Researcher: A tryptophan stands out at this site, on a helix beside loops bearing a tyrosine, a leucine and several glutamates. The target is a DUF2750 domain-containing protein from Arcobacteraceae.

Its sequence is: MTVLIPVDSTNRDECVIASIEENKSWAFVTLDGGKISKIEFVERREDISVWIDAVVVINELEYVWPFMDEGIIALIAPTQKSIDEIVEAFLFKDLHDFTV

The starting minibinder, 74 residues long, is: QSVAGLSPRDRRELAEFEREIAELEREDLSSTDRKFLAWLREAAREDAGRSGWAAAERYVILLGNLRAARRRAQ

In silico complex, binder last:
Amino acid sequence: MTVLIPVDSTNRDECVIASIEENKSWAFVTLDGGKISKIEFVERREDISVWIDAVVVINELEYVWPFMDEGIIALIAPTQKSIDEIVEAFLFKDLHDFTV
Amino acid sequence: QSVAGLSPRDRRELAEFEREIAELEREDLSSTDRKFLAWLREAAREDAGRSGWAAAERYVILLGNLRAARRRAQ
């Protein structure tokens, strides 16, 4: 299970979700057995060559159509900021679905 | 939904928005971006016609976010 998150820095402990426009990096999170097994910070979305299951964004106004066209699920983190908060909410299905 | 009932100010805002979309449509766009712009134009026009330009202002933000995504791809 893989989750993509635009973040404001590459500091695993301090970064928080940012808008796609304002992001400094993509956090590419691999989950295995309900746990984070790897986090990769990648400058460009295009540098990710493996399958992405979901992308998490800050609100419903983010431009996610290119992700959805690839079959990637788009989710909203309405209150979660850190990678750990977002992953927890993802696993418990607390993130909001994209509704057009 | 008709835009004929919009105030002169609201008609100017919608017209300006539609001009911005038309300028982008002249660029070399991905299929996804072109479909999004077509949807955006119609959605903004429908919401503005139903409830005035204030109901369509969120589409300006969406357009801005598309433009930002294109800038990052360059």
């Amino acid at each position: 299970m893989t989750v993509l998150i635009p973040v404001d820095s590459t500091n695993r402990d301090e970064c928080v979700i940012a808008s796609i426009e304002e992001n400094k990096s993509w956090a590419f999170v691999t989950l295995d057995g309900g746990k984070i097994s790897k986090i990769e910070f990648v400058e460009r979305r295009e540098d990710i060559s493996v399958w992405i299951d979901a992308v998490v964004v800050i609100n419903e106004l983010e431009y996610v159509w290119p992700f959805m066209d690839e079959g990637i699920i788009a989710l909203i983190a309405p209150t979660q900021k850190s990678i750990d908060e977002i992953v927890e909410a993802f696993l418990f299905k607390d993130l909001h679905d994209f509704t057009v | 939904q008709s835009v004929a009932g919009l105030s002169p100010r609201d008609r100017r805002e919608l017209a300006e928005f539609e001009r911005e979309i038309a300028e982008l449509e002249r660029e070399d766009l991905s299929s996804t971006d072109r479909k999004f712009l077509a949807w955006l134009r119609e959605a903004a026009r429908e919401d503005a016609g139903r409830s005035g330009w204030a109901a369509a202002e969120r589409y300006v933000i969406l357009l801005g976010n598309l433009r930002a995504a294109r800038r990052r791809a360059q």

How do they meet?

Modeller: On the binder's second helix, Thr32, Asp33, Phe36 and Trp39 cover the area around target Tyr63 and Trp65. Its third helix runs past target Leu61, Tyr63 and Glu21. All structures and binding changes here are computed predictions, not measurements. Each candidate makes substitutions in the template, meaning the best binder so far.

Researcher: For predicted binding, is F36L one to keep or toss?

Modeller: Toss; predicted binding worsens sharply. Binder Phe36 rests against target Tyr63 and Trp65, and with leucine the binder has no reliable placement. Leucine is still hydrophobic, so these aromatic neighbours may need the broad, flat face of a ring.

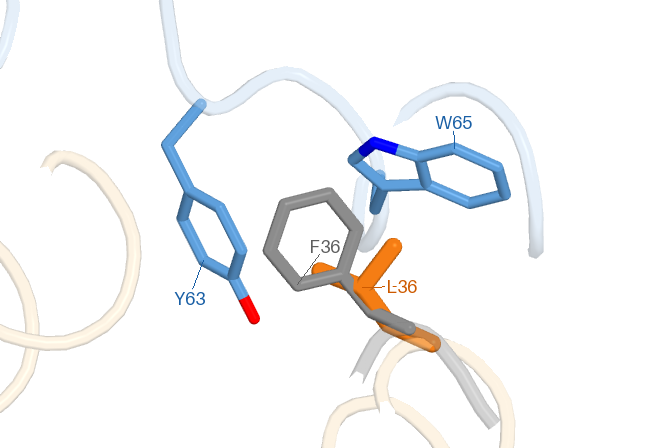
F36L is shown with the old side chain in gray, the new one in orange, and target Tyr63 and Trp65 in blue. Dashes in these pictures mark polar contacts in a single prediction; the description keeps to bonds found in a majority of the models.

Researcher: Is a candidate with F36Q, N65L, L66F and R72K predicted to be stronger or weaker than the template?

Modeller: Much weaker, with no dependable modelled complex. In the template, binder Phe36 and Leu66 touch target Tyr63, binder Asn65 hydrogen-bonds to the backbone of target Leu61, and binder Arg72 only grazes the surface. Losing the ring is a plausible cause, given F36L, but the effects cannot be separated.

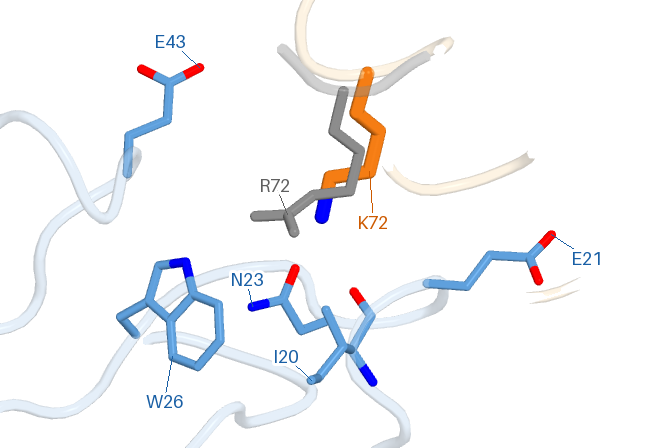
R72K is overlaid on the template's pose near target Ile20, Glu21, Asn23 and Glu43.

Researcher: After D33I, is the binder expected to hold on more or less avidly?

Modeller: Far less avidly, the prediction suggests. Binder Asp33, on the second helix, lies against target Tyr63 and hydrogen-bonds to it. Isoleucine's side chain cannot make that bond, which may be why the candidate finds no clear position.

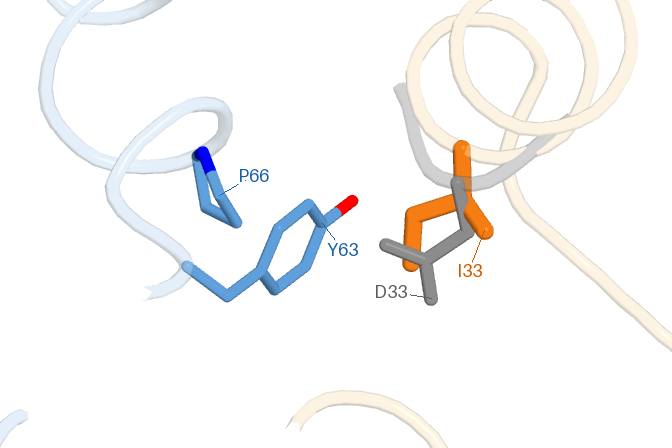
D33I is overlaid on the template's pose beside target Tyr63 and Pro66.

Researcher: What does L66F alone do to predicted binding?

Modeller: Improvement, and a large one. Binder Leu66, on the third helix, touches target Tyr63, and phenylalanine keeps that partner, probably offering it a broader surface. Elsewhere, binder Ala69 now meets the same tyrosine, and binder Arg72 gains a hydrogen bond to the backbone of target Asn23. This candidate becomes the template.

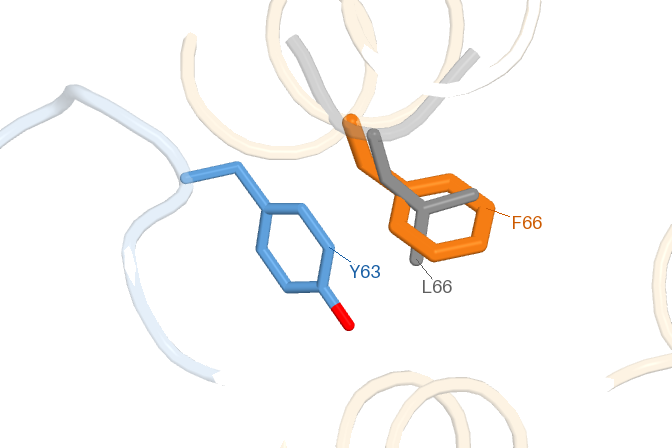
L66F is shown with target Tyr63.

Researcher: Keep or toss A68K?

Modeller: Keep; predicted binding improves. Binder Ala68 sits against target Glu21. Lysine preserves that contact and reaches target Glu22 to form a salt bridge, so a long, positive side chain seems to suit this acidic loop. Binder Asn65 also settles against target Glu21, and binder Arg72 adds hydrogen bonds to the backbone of target Ile20 and Glu21, although binder Ala69 draws away from target Tyr63. The template now carries L66F and A68K.

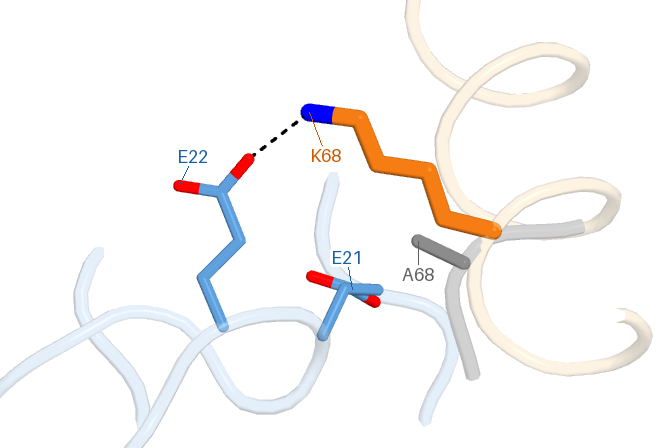
A68K is shown with target Glu21 and Glu22.

Researcher: Does F36S make a stronger or a weaker binder in the predictions?

Modeller: A far weaker one is predicted. Binder Phe36's packing against target Tyr63 and Trp65 gives way to an uncertain arrangement. Small, polar serine presumably leaves those rings uncovered.

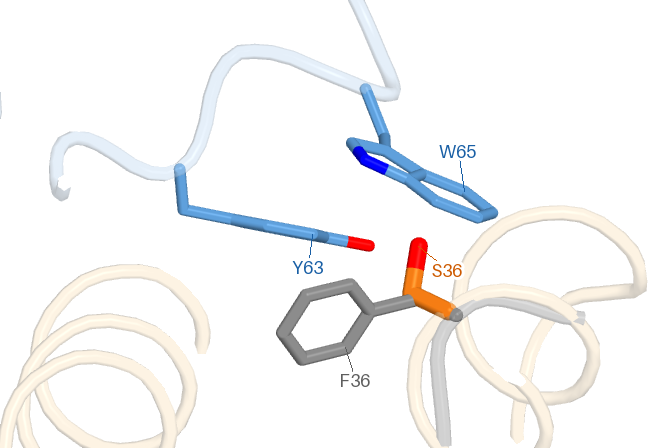
F36S is overlaid on the template's pose beside target Tyr63 and Trp65.

Researcher: With R58L, should we expect more or less avid binding?

Modeller: Less avid, as modelled. Either side chain at binder position 58 touches target Leu61. Farther along, binder Lys68 loses its salt bridge to target Glu22 and binder Arg72 its bond to the backbone of target Ile20, while binder Ala69 regains target Tyr63. Removing a positive charge near an acidic surface may shift how the helix sits. The arginine stays.

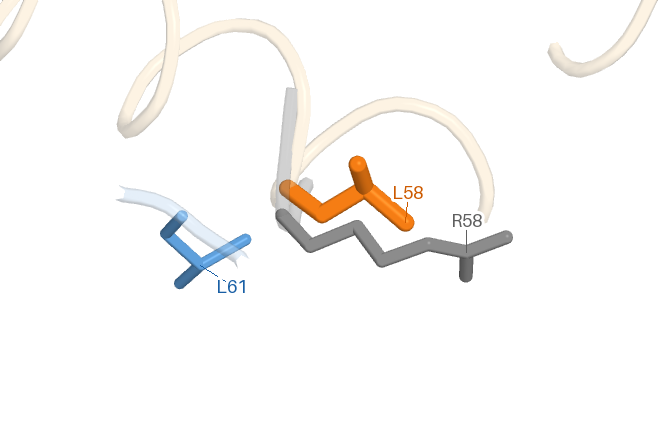
R58L is shown with target Leu61.

Researcher: What verdict describes the predicted effect of F66V?

Modeller: Decline. Valine at binder position 66 still reaches target Tyr63, but it is smaller than phenylalanine and less comfortable in a helix. With leucine also faring worse than phenylalanine here, ring-against-ring packing looks like the better fit, and the template keeps it.

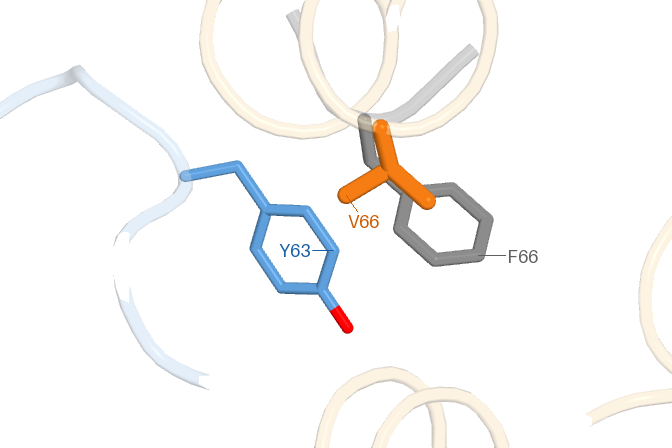
F66V is shown with target Tyr63.

Researcher: Taken together, are N65Y, F66I, K68R and A69I a keep or a toss?

Modeller: Toss; computed binding worsens greatly, and no convincing complex emerges. The substitutions disturb binder Asn65, bonded to the backbone of target Leu61, binder Phe66, against target Tyr63, and binder Lys68, paired with target Glu22. They also enlarge binder Ala69, which only skims the target. Crowding is possible, but no single substitution can be blamed.

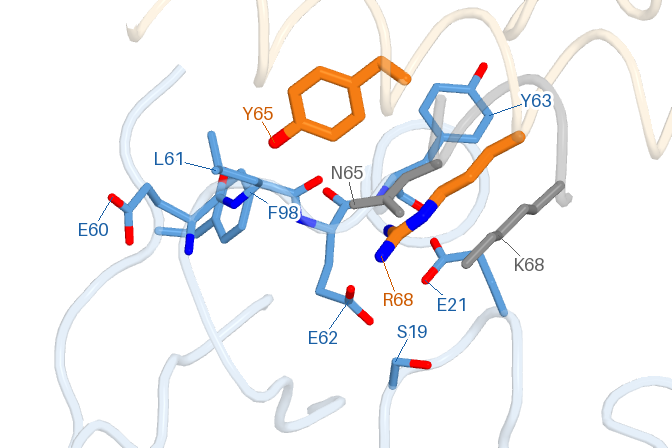
N65Y and K68R are overlaid on the template's pose near target Glu21, Leu61, Glu62 and Tyr63.

Researcher: Is the L62G candidate modelled as stronger or weaker than the template?

Modeller: Weaker in the prediction, so it is set aside. Binder Leu62 nestles against target Leu61, which glycine hardly reaches. Binder Asn65 also loses its packing with target Glu21, and binder Arg72 its bond to the backbone of target Asn23. Glycine removes hydrophobic surface and may loosen the helix too.

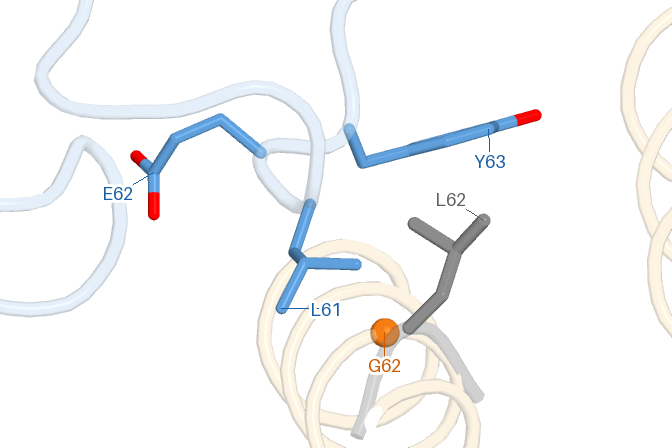
L62G is shown with target Leu61, Glu62 and Tyr63.

Researcher: After D33G, F36Q, R58P and A69V, is predicted binding more or less avid?

Modeller: Much less avid, it seems, and the modelled placement is unreliable. Binder Asp33 and Phe36 both engage target Tyr63, and each has proved sensitive alone. Proline replaces binder Arg58 beside target Leu61 and could distort the third helix, while valine replaces the lightly touching binder Ala69. Several causes may overlap.

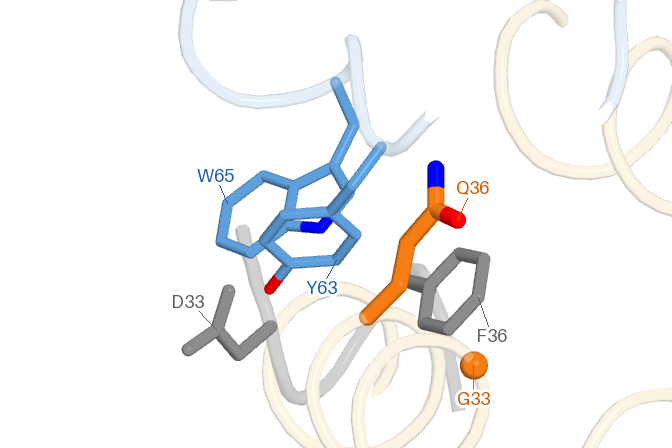
F36Q and D33G are shown with target Tyr63 and Trp65.

Researcher: How would you sum up F36I's predicted effect?

Modeller: Decline, and a steep one. Without binder Phe36 against target Tyr63 and Trp65, there is again no settled complex. Isoleucine, leucine and serine all fare badly here, which suggests that shape matters and hydrophobicity alone is not enough.

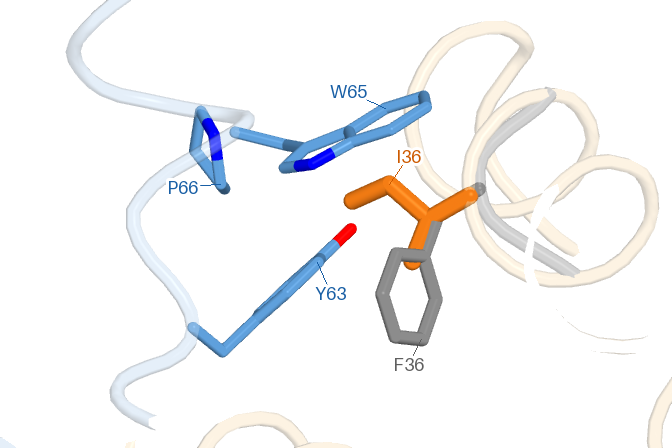
F36I is overlaid on the template's pose beside target Tyr63, Trp65 and Pro66.

Researcher: Would you keep or toss T32E, F36I, L62A and F66L as a set?

Modeller: Toss; predicted binding falls a long way, with no trustworthy docking. Binder Thr32 fits against target Trp65 and Pro66 and hydrogen-bonds to target Asp69, which could repel a glutamate. L62A and F66L shrink the side chains facing target Leu61 and Tyr63. Still, F36I alone gives a large drop, so this says little about the others.

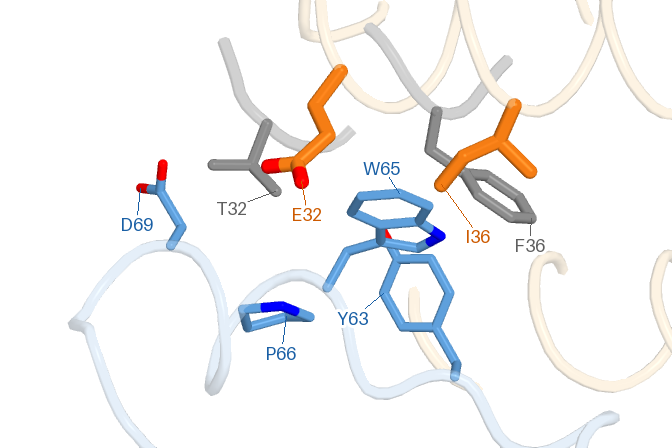
T32E and F36I are shown with target Tyr63, Trp65, Pro66 and Asp69.

Researcher: Do E13A, R58K, I61V and F66V give a stronger or a weaker predicted binder?

Modeller: A weaker one, as computed. Binder position 13 has no lasting target contact either way. Binder Lys58 only brushes target Leu61, where arginine packs against it, while binder Val61 and Val66 keep their respective partners, target Leu61 and Tyr63. F66V is unfavorable alone and may account for the decline. The template stands.

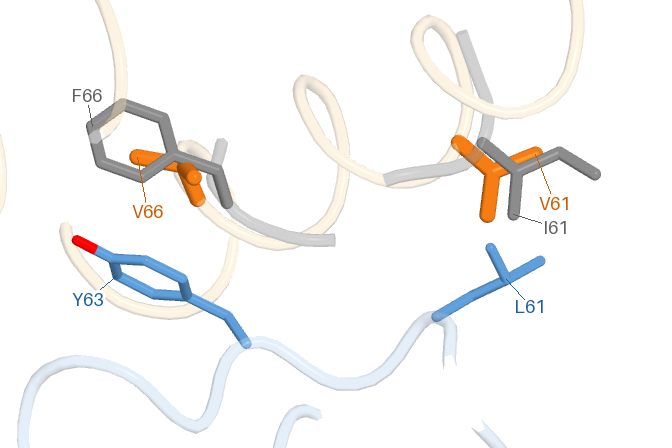
I61V and F66V are shown with target Leu61 and Tyr63.

Researcher: With D33F, L62A, N65D and F66A, is the target expected to be bound more or less avidly?

Modeller: Far less avidly, by prediction, and the binder's position is unresolved. D33F removes a side chain that hydrogen-bonds to target Tyr63, and the alanines strip away surface that covers target Leu61 and Tyr63. N65D replaces an amide bonded to the target's backbone with a negative charge near target Glu21. Any of these could contribute.

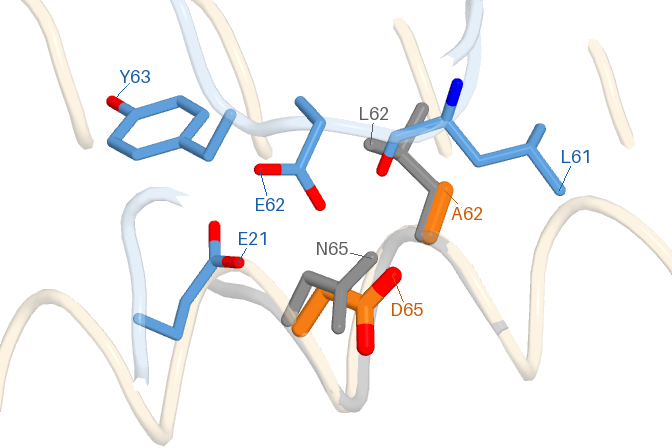
N65D and L62A are overlaid on the template's pose near target Glu21, Leu61, Glu62 and Tyr63.

Researcher: What is the computed consequence of R72S?

Modeller: Decline. Binder Arg72 lies along target Glu21 and hydrogen-bonds to the backbone of target Ile20, Glu21 and Asn23, as well as to that asparagine's side chain. Serine makes no persistent contact and is probably too short to reach the loop, so the arginine remains.

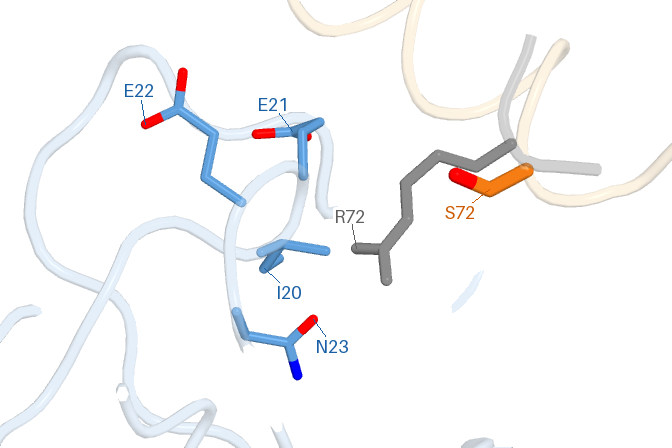
R72S is shown with target Ile20, Glu21, Glu22 and Asn23.

Researcher: Keep or toss the candidate with T32L, F36Y, I61L and N65Y?

Modeller: Toss; modelled binding is far worse, with no well-defined complex. The binder gives up Thr32 and Asn65, which hydrogen-bond to target Asp69 and the backbone of target Leu61. I61L reshapes a contact with that leucine, and F36Y adds a hydroxyl to the ring facing target Tyr63 and Trp65. Keeping a ring does not save this combination, but tyrosine's own effect is unknown.

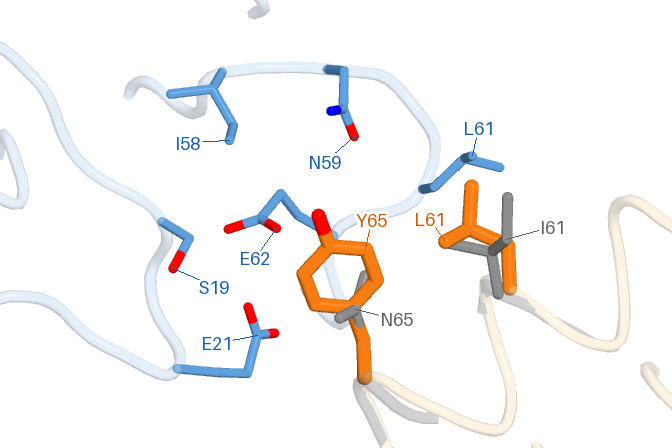
N65Y and I61L are overlaid on the template's pose near target Glu21, Asn59, Leu61 and Glu62.

Researcher: Is a candidate with F17L, K35R, E42R and L62M predicted to be stronger or weaker than the template?

Modeller: Stronger in the prediction, and it becomes the template. Binder Lys35 only grazes target Trp65, whereas arginine forms a salt bridge with target Asp69. Binder Met62 takes over leucine's packing against target Leu61, and binder Arg58 gains a salt bridge with target Glu60. Binder positions 17 and 42 have no regular target contact before or after. Better charge matching is a reasonable inference, though no substitution earns the credit alone.

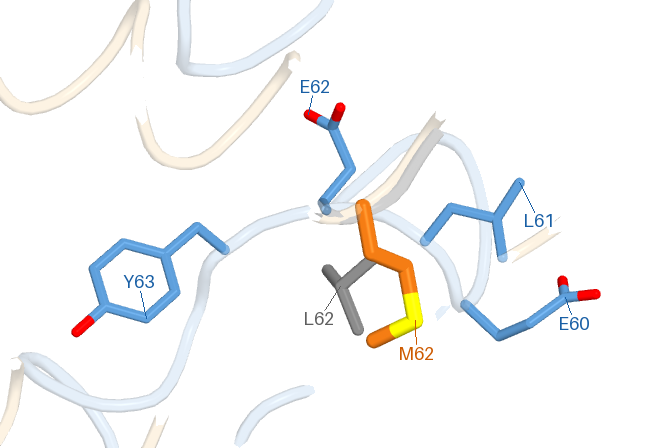
L62M is shown with target Glu60, Leu61, Glu62 and Tyr63.

Researcher: Which design is best overall?

Modeller: That last candidate, carrying F17L, K35R, E42R, L62M, L66F and A68K. It is predicted to bind far better than the starting design, with a confidently modelled interface.

Its sequence is: QSVAGLSPRDRRELAELEREIAELEREDLSSTDRRFLAWLRRAAREDAGRSGWAAAERYVIMLGNFRKARRRAQ

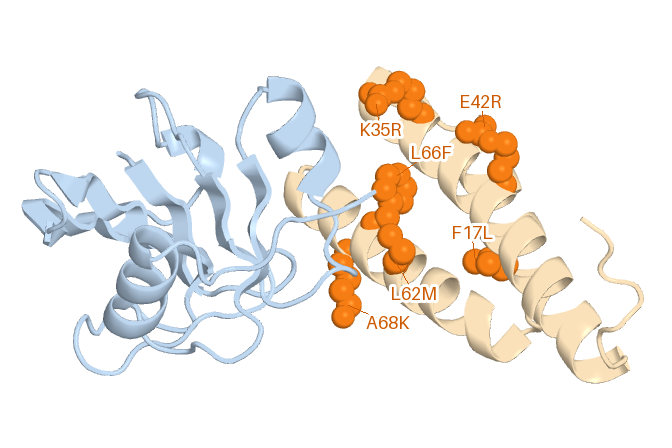
The final complex shows the target in pale blue and the binder in pale orange, with side chains that differ from the start as orange spheres.

Researcher: So what does this target want from a binder?

Modeller: The predictions favor an aromatic core: binder Phe36 against target Tyr63 and Trp65, with binder Phe66 packing against that tyrosine and binder Asp33 hydrogen-bonding to it. Beside target Leu61, they favor a sizeable hydrophobic side chain, leucine or methionine, at binder position 62. Binder Thr32 and Asn65 supply hydrogen bonds, and binder Trp39 and Ile61 add packing, though no candidate isolates their roles.

Around that core, the predictions favor long, positive side chains. Binder Lys68 pairs with target Glu22, binder Arg58 with target Glu60, and binder Arg72 with the loop backbone around target Glu21. Binder Arg35, paired with target Asp69, fits the pattern, though its evidence comes only from a combination.

They argue most strongly against aliphatic or small polar replacements for binder Phe36 and against isoleucine for binder Asp33. They also disfavor shrinking binder positions 62, 66 or 72, or trading binder Arg58 for leucine.